The target is a DUF1499 domain-containing protein from Comamonadaceae.

Target sequence: MPVTTRLQSARTASTLALLVAGFAAHAVPAAPPVASPATDATRAALACKVTSNCVNSFGTSGLGPLRFEGTPTQAMEALRATLAKFPQAKIVKTDALSMEVVFTTFLGFRDLVDFRVDAEAQRIDYRSRSLVGKYDFGKNRSRMAEFSTQFEARRKR

Starting minibinder: SEEEEIEYNLKLLEILEKFVKEVLKNRLAEKYDDVEFDIKRFINLWETWEAEGKLTKEQIKKARKILKKLKKALKKVQRLMAQ

Here is the predicted structure of the unmutated complex.
């Protein structure tokens, strides 16, 4: 089963507050702001042709974008810091706002992760796809769930 | 090329079989999940290539021999993970 990060940050910083005290005690807190959606360009660039060996941050149930605060450079550095925890990962291309990473599985399967930083939306979108084979049996999803957990854990420092 | 990818994966298949034996012999439980994913992916890949007519007779014979061992190993890994 993939490791799932609790999204406690989604509901904490803005809860209940000092809105009308007696009435607020029974009010459902306002939902946290929804992050801006992936742009059309990002969706085209990171689309999955099939779901049997590909996942992405905007079209795969249970996965979402990586969120960051700060500059695009800080987002790229957070990606590098997170990737340092994955010895199977090798960065093979880097641009100012994008990164391509090959993950070689323990037994030699190569999966490609594409990252794209959207500075305006303060989100990092990704796609993890197998370079060989029709079925990944959930490996790409499991990888990105774990990556997201590690990315969020680093962000708290 | 596809032929180069097939030969590369055949070499990996031989290494995989030896390594899986080590993981099981030494009970390296932290690797069981990764081993399960990769064995499933290797079985599917080779059976697909065979079904698509992309393998030589020699490649089929060699792959089938190793896949038989990997299928046994897969069942053992799955049993160990369920305990």
């Amino acid at each position: 089963m993939p490791v799932t990060t609790r999204l406690q940050s989604a509901r904490t910083a803005s809860t209940l507050a000092l809105l009308v005290a007696g009435f607020a005690a029974h009010a459902v807190p306002a939902a946290p702001p929804v992050a801006s959606p992936a742009t059309d360009a990002t969706r085209a660039a990171l689309a999955c042709k099939v779901t049997s060996n590909c996942v992405n941050s905007f079209g795969t149930s249970g996965l979402g974008p990586l969120r960051f605060e700060g500059t695009p450079t800080q987002a790229m550095e957070a990606l590098r810091a997170t990737l340092a925890k994955f010895p199977q990962a090798k960065i093979v291309k880097t641009d100012a706002l994008s990164m391509e990473v090959v993950f070689t599985t323990f037994l030699g399967f190569r999966d490609l992760v594409d990252f794209r930083v959207d500075a305006e939306a303060q989100r990092i979108d990704y796609r993890s796809r197998s370079l060989v084979g029709k079925y990944d049996f959930g490996k790409n999803r499991s990888r990105m769930a774990e990556f997201s957990t590690q990315f969020e854990a680093r962000r708290k420092r | 090329s596809e032929e180069e990818e097939i030969e590369y994966n055949l070499k990996l298949l031989e290494i995989l079989e030896k390594f899986v034996k080590e993981v099981l012999k030494n009970r390296l439980a932290e690797k069981y999940d990764d081993v399960e994913f990769d064995i499933k992916r290797f079985i599917n890949l080779w059976e697909t290539w065979e079904a698509e007519g992309k393998l030589t007779k020699e490649q089929i014979k060699k792959a089938r021999k190793i896949l038989k061992k990997l299928k046994k190993a897969l069942k053992k890994v799955q049993r160990l993970m369920a305990q």

All structures and outcomes here come from computational prediction, and none has been measured at the bench.

The first round makes the mutation F37Y in the binder's second helix, where the phenylalanine lies against target F137, G138 and K139. The variant ranks worse, so the starting design remains the reference, the design against which mutations are made and judged. With tyrosine, the binder can no longer be placed reliably. Perhaps the added hydroxyl makes an already large side chain too long for this spot on the target loop.

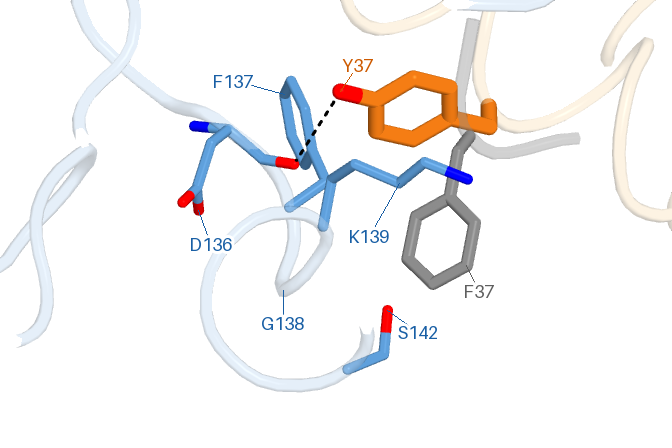
F37Y beside target F137, G138 and K139, with the old side chain in gray, the new one in orange and target residues in blue. Here and below, any dashes link polar atoms that lie close in one sampled model; a bond that most other predictions lack is treated as absent in the text.

In helix 1, F19I replaces a ring that rests on target F106 and L107. This is predicted to boost binding, and the variant becomes the reference. Isoleucine touches the same residues, so the contacts alone do not explain the gain, although a smaller aliphatic group may fit them more comfortably.

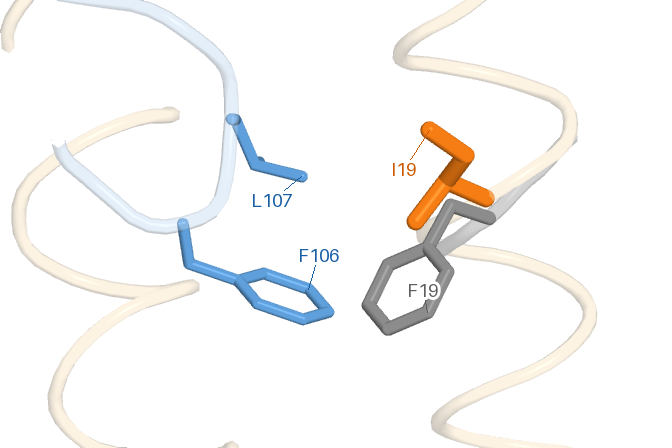
F19I with target F106 and L107.

D38S shortens a helix 2 aspartate that hydrogen-bonds to target T105 and the backbone of L107, while leaning on L107 and F109. The predicted effect is negative, and D38 stays. No dependable complex emerges. Serine keeps some hydrogen-bonding ability, but it probably lacks the reach and the paired oxygens that let a carboxylate hold this loop.

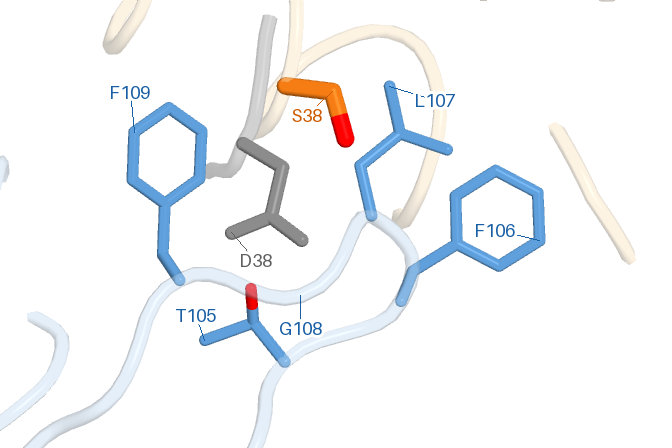
D38S against the target segment from T105 to F109.

Further along helix 2, L45F enlarges a leucine that contacts target F109 and V132. The ranking hardly moves, and the reference keeps its leucine. The phenylalanine finds no consistent partner, while binder D34 gains contact with target T105 and hydrogen bonds to Q88 and the F106 backbone. The losses and gains may simply cancel.

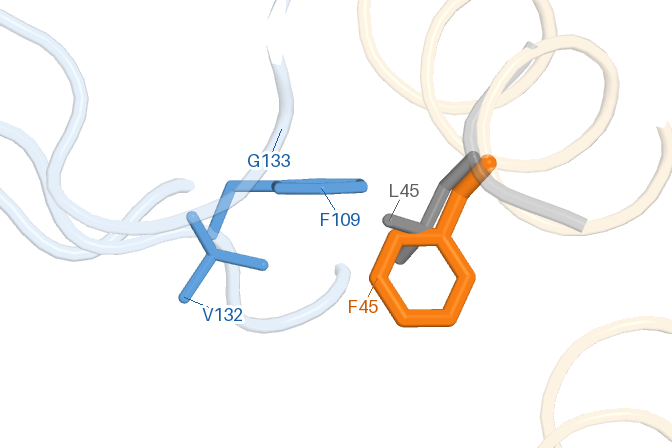
L45F near target F109, V132 and G133.

R41D reverses a charge in the middle of helix 2. The arginine forms a salt bridge with target D111, hydrogen-bonds to S130 and lies along F109, D136 and F137. This variant is expected to be a far weaker binder and is dropped. Its position on the target is uncertain, plausibly because aspartate is too short to make those contacts and carries the same charge as D111.

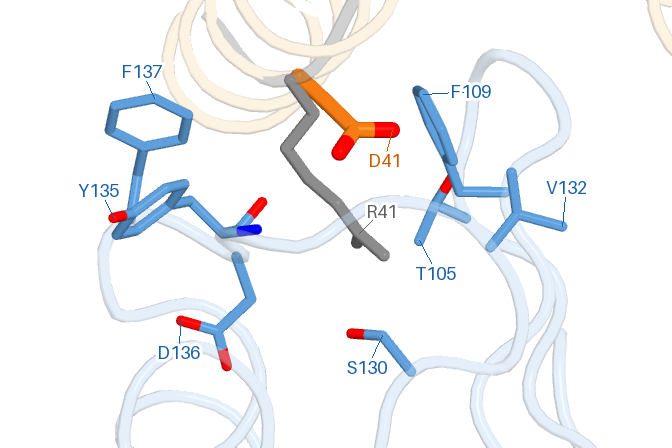
R41D laid onto the reference pose, among target F109, S130, D136 and F137.

Binder D34, near the start of helix 2, touches target F106 and pairs with K139. The mutation D34T is predicted to be harmless, but brings no gain and is not kept. Threonine retains the F106 contact and gives up the salt bridge, which suggests that this ion pair contributes little.

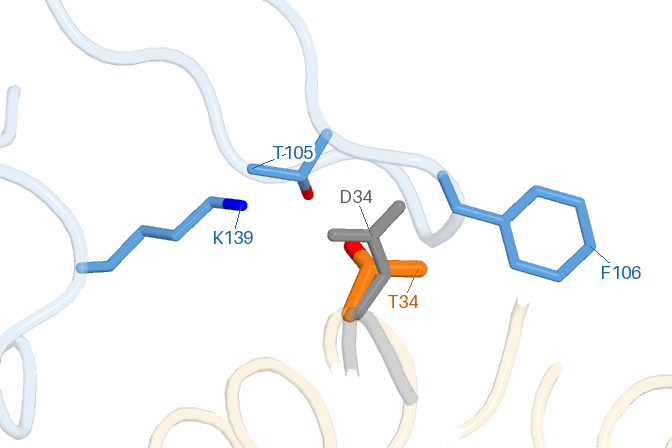
D34T with target T105, F106 and K139.

A turn earlier, K31M removes the charge from a binder side chain that sits against target F106. The predicted effect is neutral, leaving the reference as it is. Methionine meets the same ring, so the lysine's charge appears unimportant to that contact.

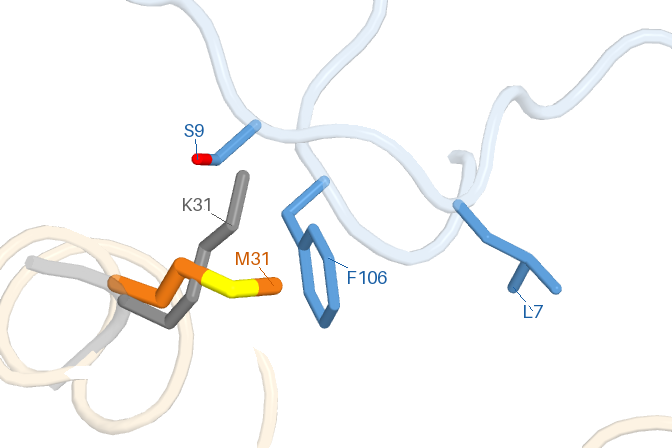
K31M near target F106, L7 and S9, with the old binder laid onto the new pose.

R41V puts a small hydrophobic residue in place of the arginine that reaches target D111 and S130. It ranks far worse, and R41 is retained. The prediction settles on no trustworthy arrangement. Since valine brings no negative charge, repulsion cannot be the whole explanation at this position, and losing the arginine's own interactions is the likelier common cause.

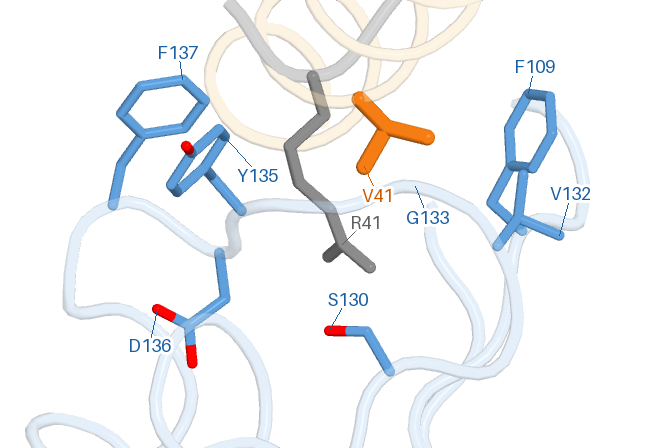
R41V surrounded by target F109, S130, D136 and F137.

Near the binder's N terminus, E5L changes a helix 1 glutamate that contacts target V132. The mutation is predicted to be helpful and joins I19 in the reference. Leucine only grazes V132, so extra packing is not an obvious explanation. Removing a charge beside a hydrophobic residue might be what helps.

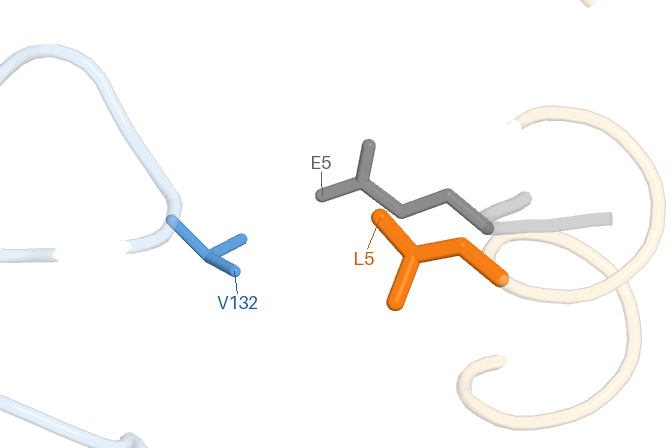
E5L next to target V132.

The next round, I19Y, puts a phenolic ring where the binder's isoleucine now touches target F106. It is predicted to diminish binding, so isoleucine stays. Tyrosine still reaches F106, and the contacts give no clear cause, but the result fits a preference for a compact aliphatic side chain.

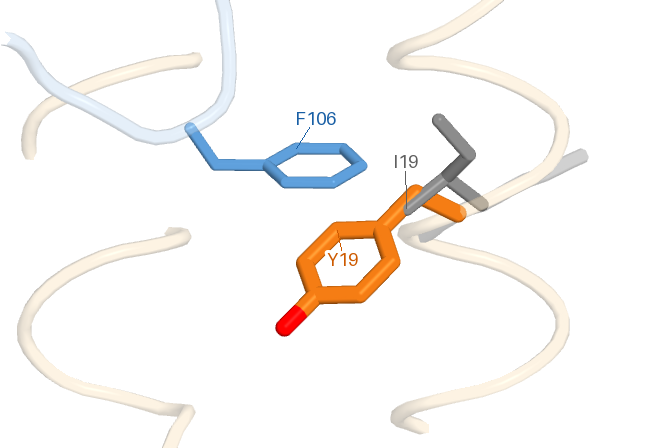
I19Y beside target F106, with the old binder laid onto the new pose.

K31I offers target F106 a branched hydrocarbon in place of the lysine resting on it. The variant ranks level with the reference and is set aside. Contact with F106 persists, and making it more hydrophobic seems to add nothing.

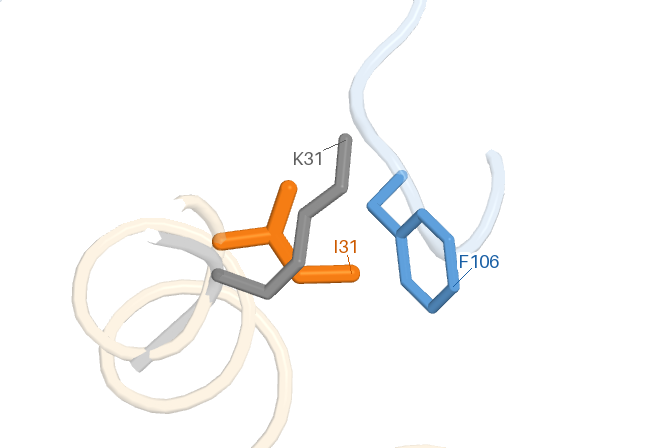
K31I and target F106.

I19F swaps the isoleucine against target F106 back to the starting residue, now with L5 present in the binder. The predicted effect is negative, and I19 is kept. Phenylalanine also contacts F106. Because both aromatic residues trail isoleucine, the ring's size or shape is a likelier problem than the tyrosine hydroxyl.

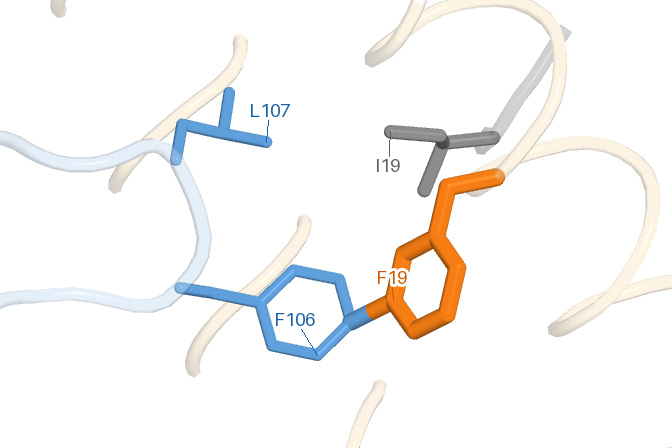
I19F facing target F106 and L107.

Toward the far end of helix 2, T48W introduces an indole where threonine meets target K134. A weaker binder is expected, and the mutation is not carried forward. Tryptophan keeps that contact, but binder E52 loses its salt bridge to K134, and binder R41 sits close to the like charge of target R143. The bulky ring may be disturbing the neighboring charge pairing.

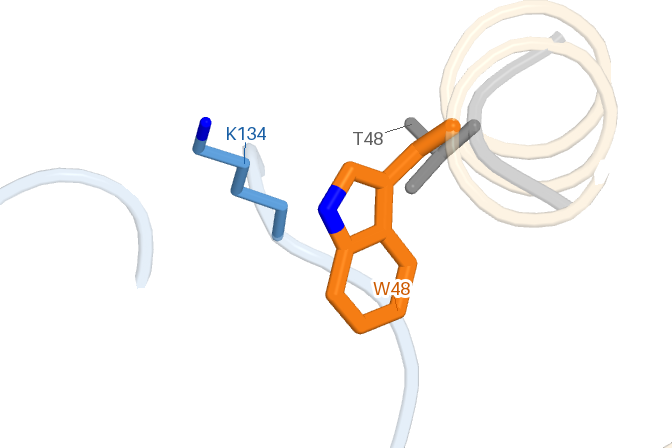
T48W alongside target K134.

R41M substitutes a long, flexible, neutral chain for the arginine that runs past target F109 and F137 to D111. It is predicted to be very harmful, and the reference is unchanged. The binding mode becomes uncertain, implying that a chain suited to hydrophobic packing is insufficient without the polar head.

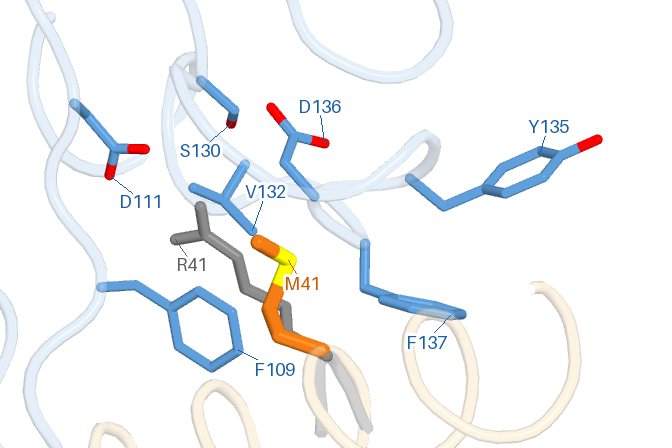
R41M laid onto the reference pose, with target F109, D111, S130 and F137.

R41K keeps the positive charge at the binder position that engages target D111 and S130. This too ranks far worse and is discarded, with no reliable placement of the binder. Charge alone is apparently not enough. Arginine's longer reach and flat guanidinium group probably let it bond with both partners while lying among the aromatic rings, which lysine's amine would struggle to do.

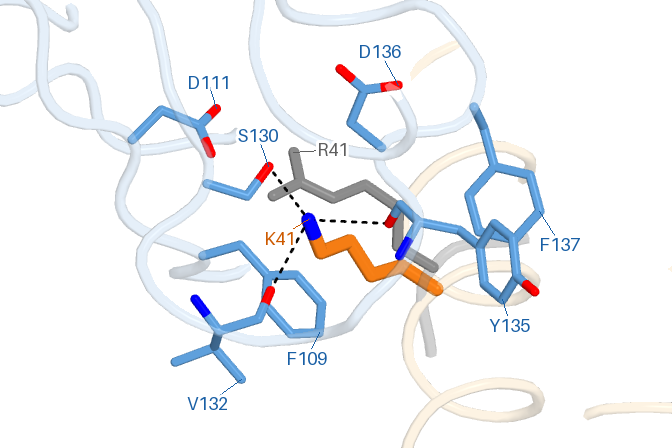
R41K among target F109, D111, S130 and F137.

With D38W, a large aromatic replaces the binder carboxylate that bonds to target T105 and the L107 backbone. Predicted binding falls sharply, so the aspartate remains. There is no convincing complex to inspect, but tryptophan presumably forfeits those hydrogen bonds and also crowds the loop, which would explain why it fares worse than serine did.

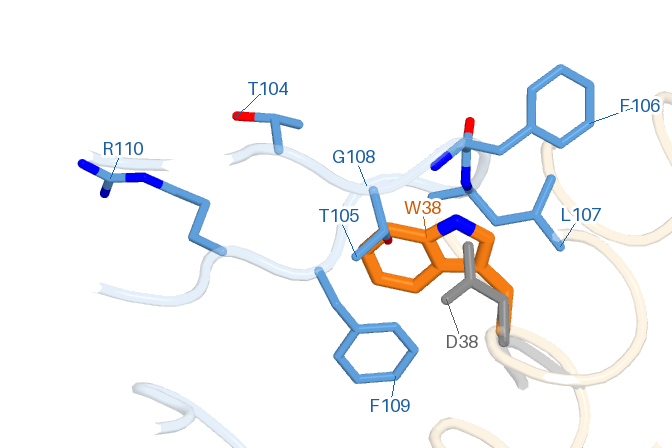
D38W laid onto the reference pose, beside target residues T104 to R110.

K31Q places a neutral amide where the binder's lysine touches target F106. It makes no appreciable difference to the ranking, and lysine stays. Glutamine maintains the contact, as methionine and isoleucine do, so F106 seems to need little more than some side-chain carbon here.

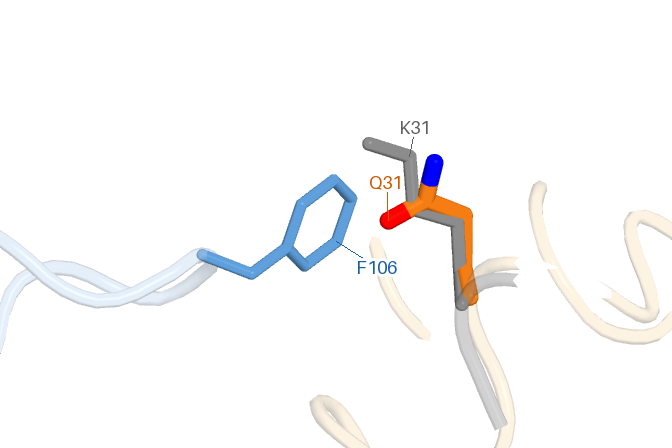
K31Q next to target F106.

F37T trims the binder ring that covers target F137, G138, K139 and, in the current reference, S142. The variant is expected to be a stronger binder and takes over as the reference. Threonine only brushes target D136, F137 and K139, and binder R41 now lies near target R143, so the contacts do not account for the improvement. Taken with F37Y, the result suggests that this loop sits more easily against a smaller side chain.

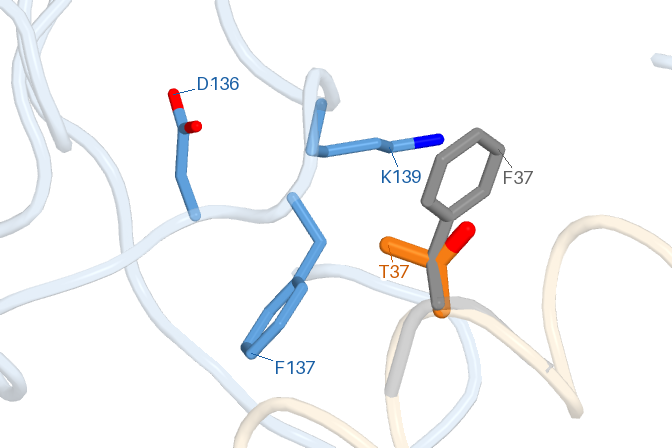
F37T with target D136, F137 and K139, the old binder laid onto the new pose.

L16Q and F42A come together in one round. Binder L16 in helix 1 touches target L107, while F42 in helix 2 touches both L107 and F109. The predicted effect is strongly positive, and both mutations enter the reference. Q16 hydrogen-bonds to the target's L107 backbone and lies against L107 and F109, A42 still contacts F109, and binder L12 gains contact with target G108. Removing the ring may let the loop settle closer while glutamine satisfies its backbone, but neither mutation is tested alone, so the credit belongs to the pair.

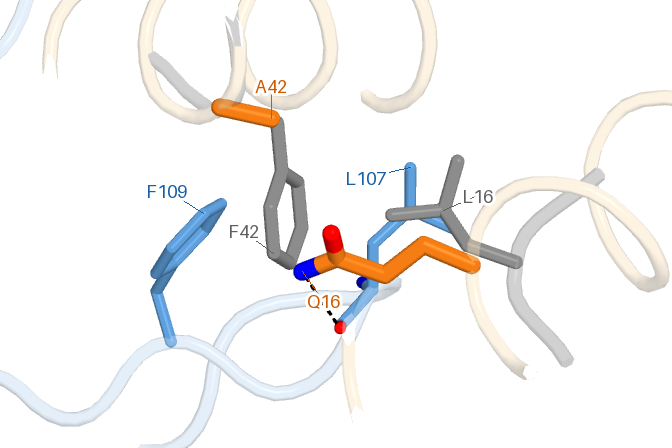
L16Q and F42A around target L107 and F109.

The best design overall carries E5L, L16Q, F19I, F37T and F42A. It ranks far better than the start, and its interface is predicted with confidence.

Final sequence: SEEELIEYNLKLLEIQEKIVKEVLKNRLAEKYDDVETDIKRAINLWETWEAEGKLTKEQIKKARKILKKLKKALKKVQRLMAQ

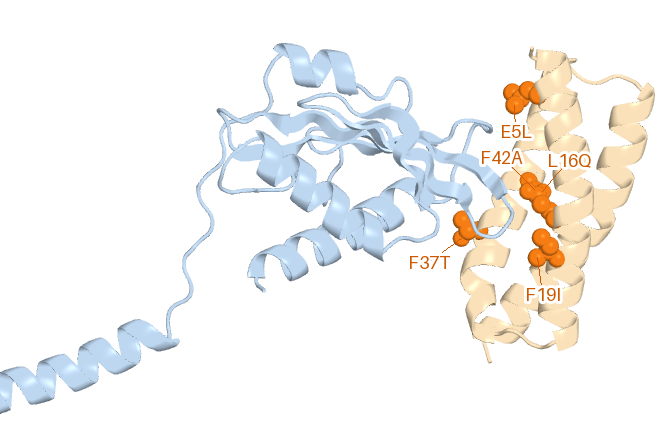
The whole final complex, with the target in pale blue, the binder in pale orange and side chains that differ from the start as orange spheres.

Against this target, the predictions favor a binder built around two polar anchors on helix 2. Position 41 calls for arginine, which engages target D111 and S130 while lying along F109 and F137, and even lysine is a poor substitute. Position 38 favors aspartate, bonded to target T105 and the backbone of F106 and L107. Around that same target loop, the preferred binder has isoleucine at 19 and the combination of glutamine at 16 with alanine at 42. Threonine is favored over an aromatic at 37, and leucine over glutamate at 5.

Binder position 31 accepts every side chain tried, and D34T and L45F are tolerated without predicted benefit. Beyond replacing either anchor, the main thing to avoid is excess bulk: aromatic rings at binder positions 19, 37 and 48 all rank below smaller side chains, even where the ring still touches the target.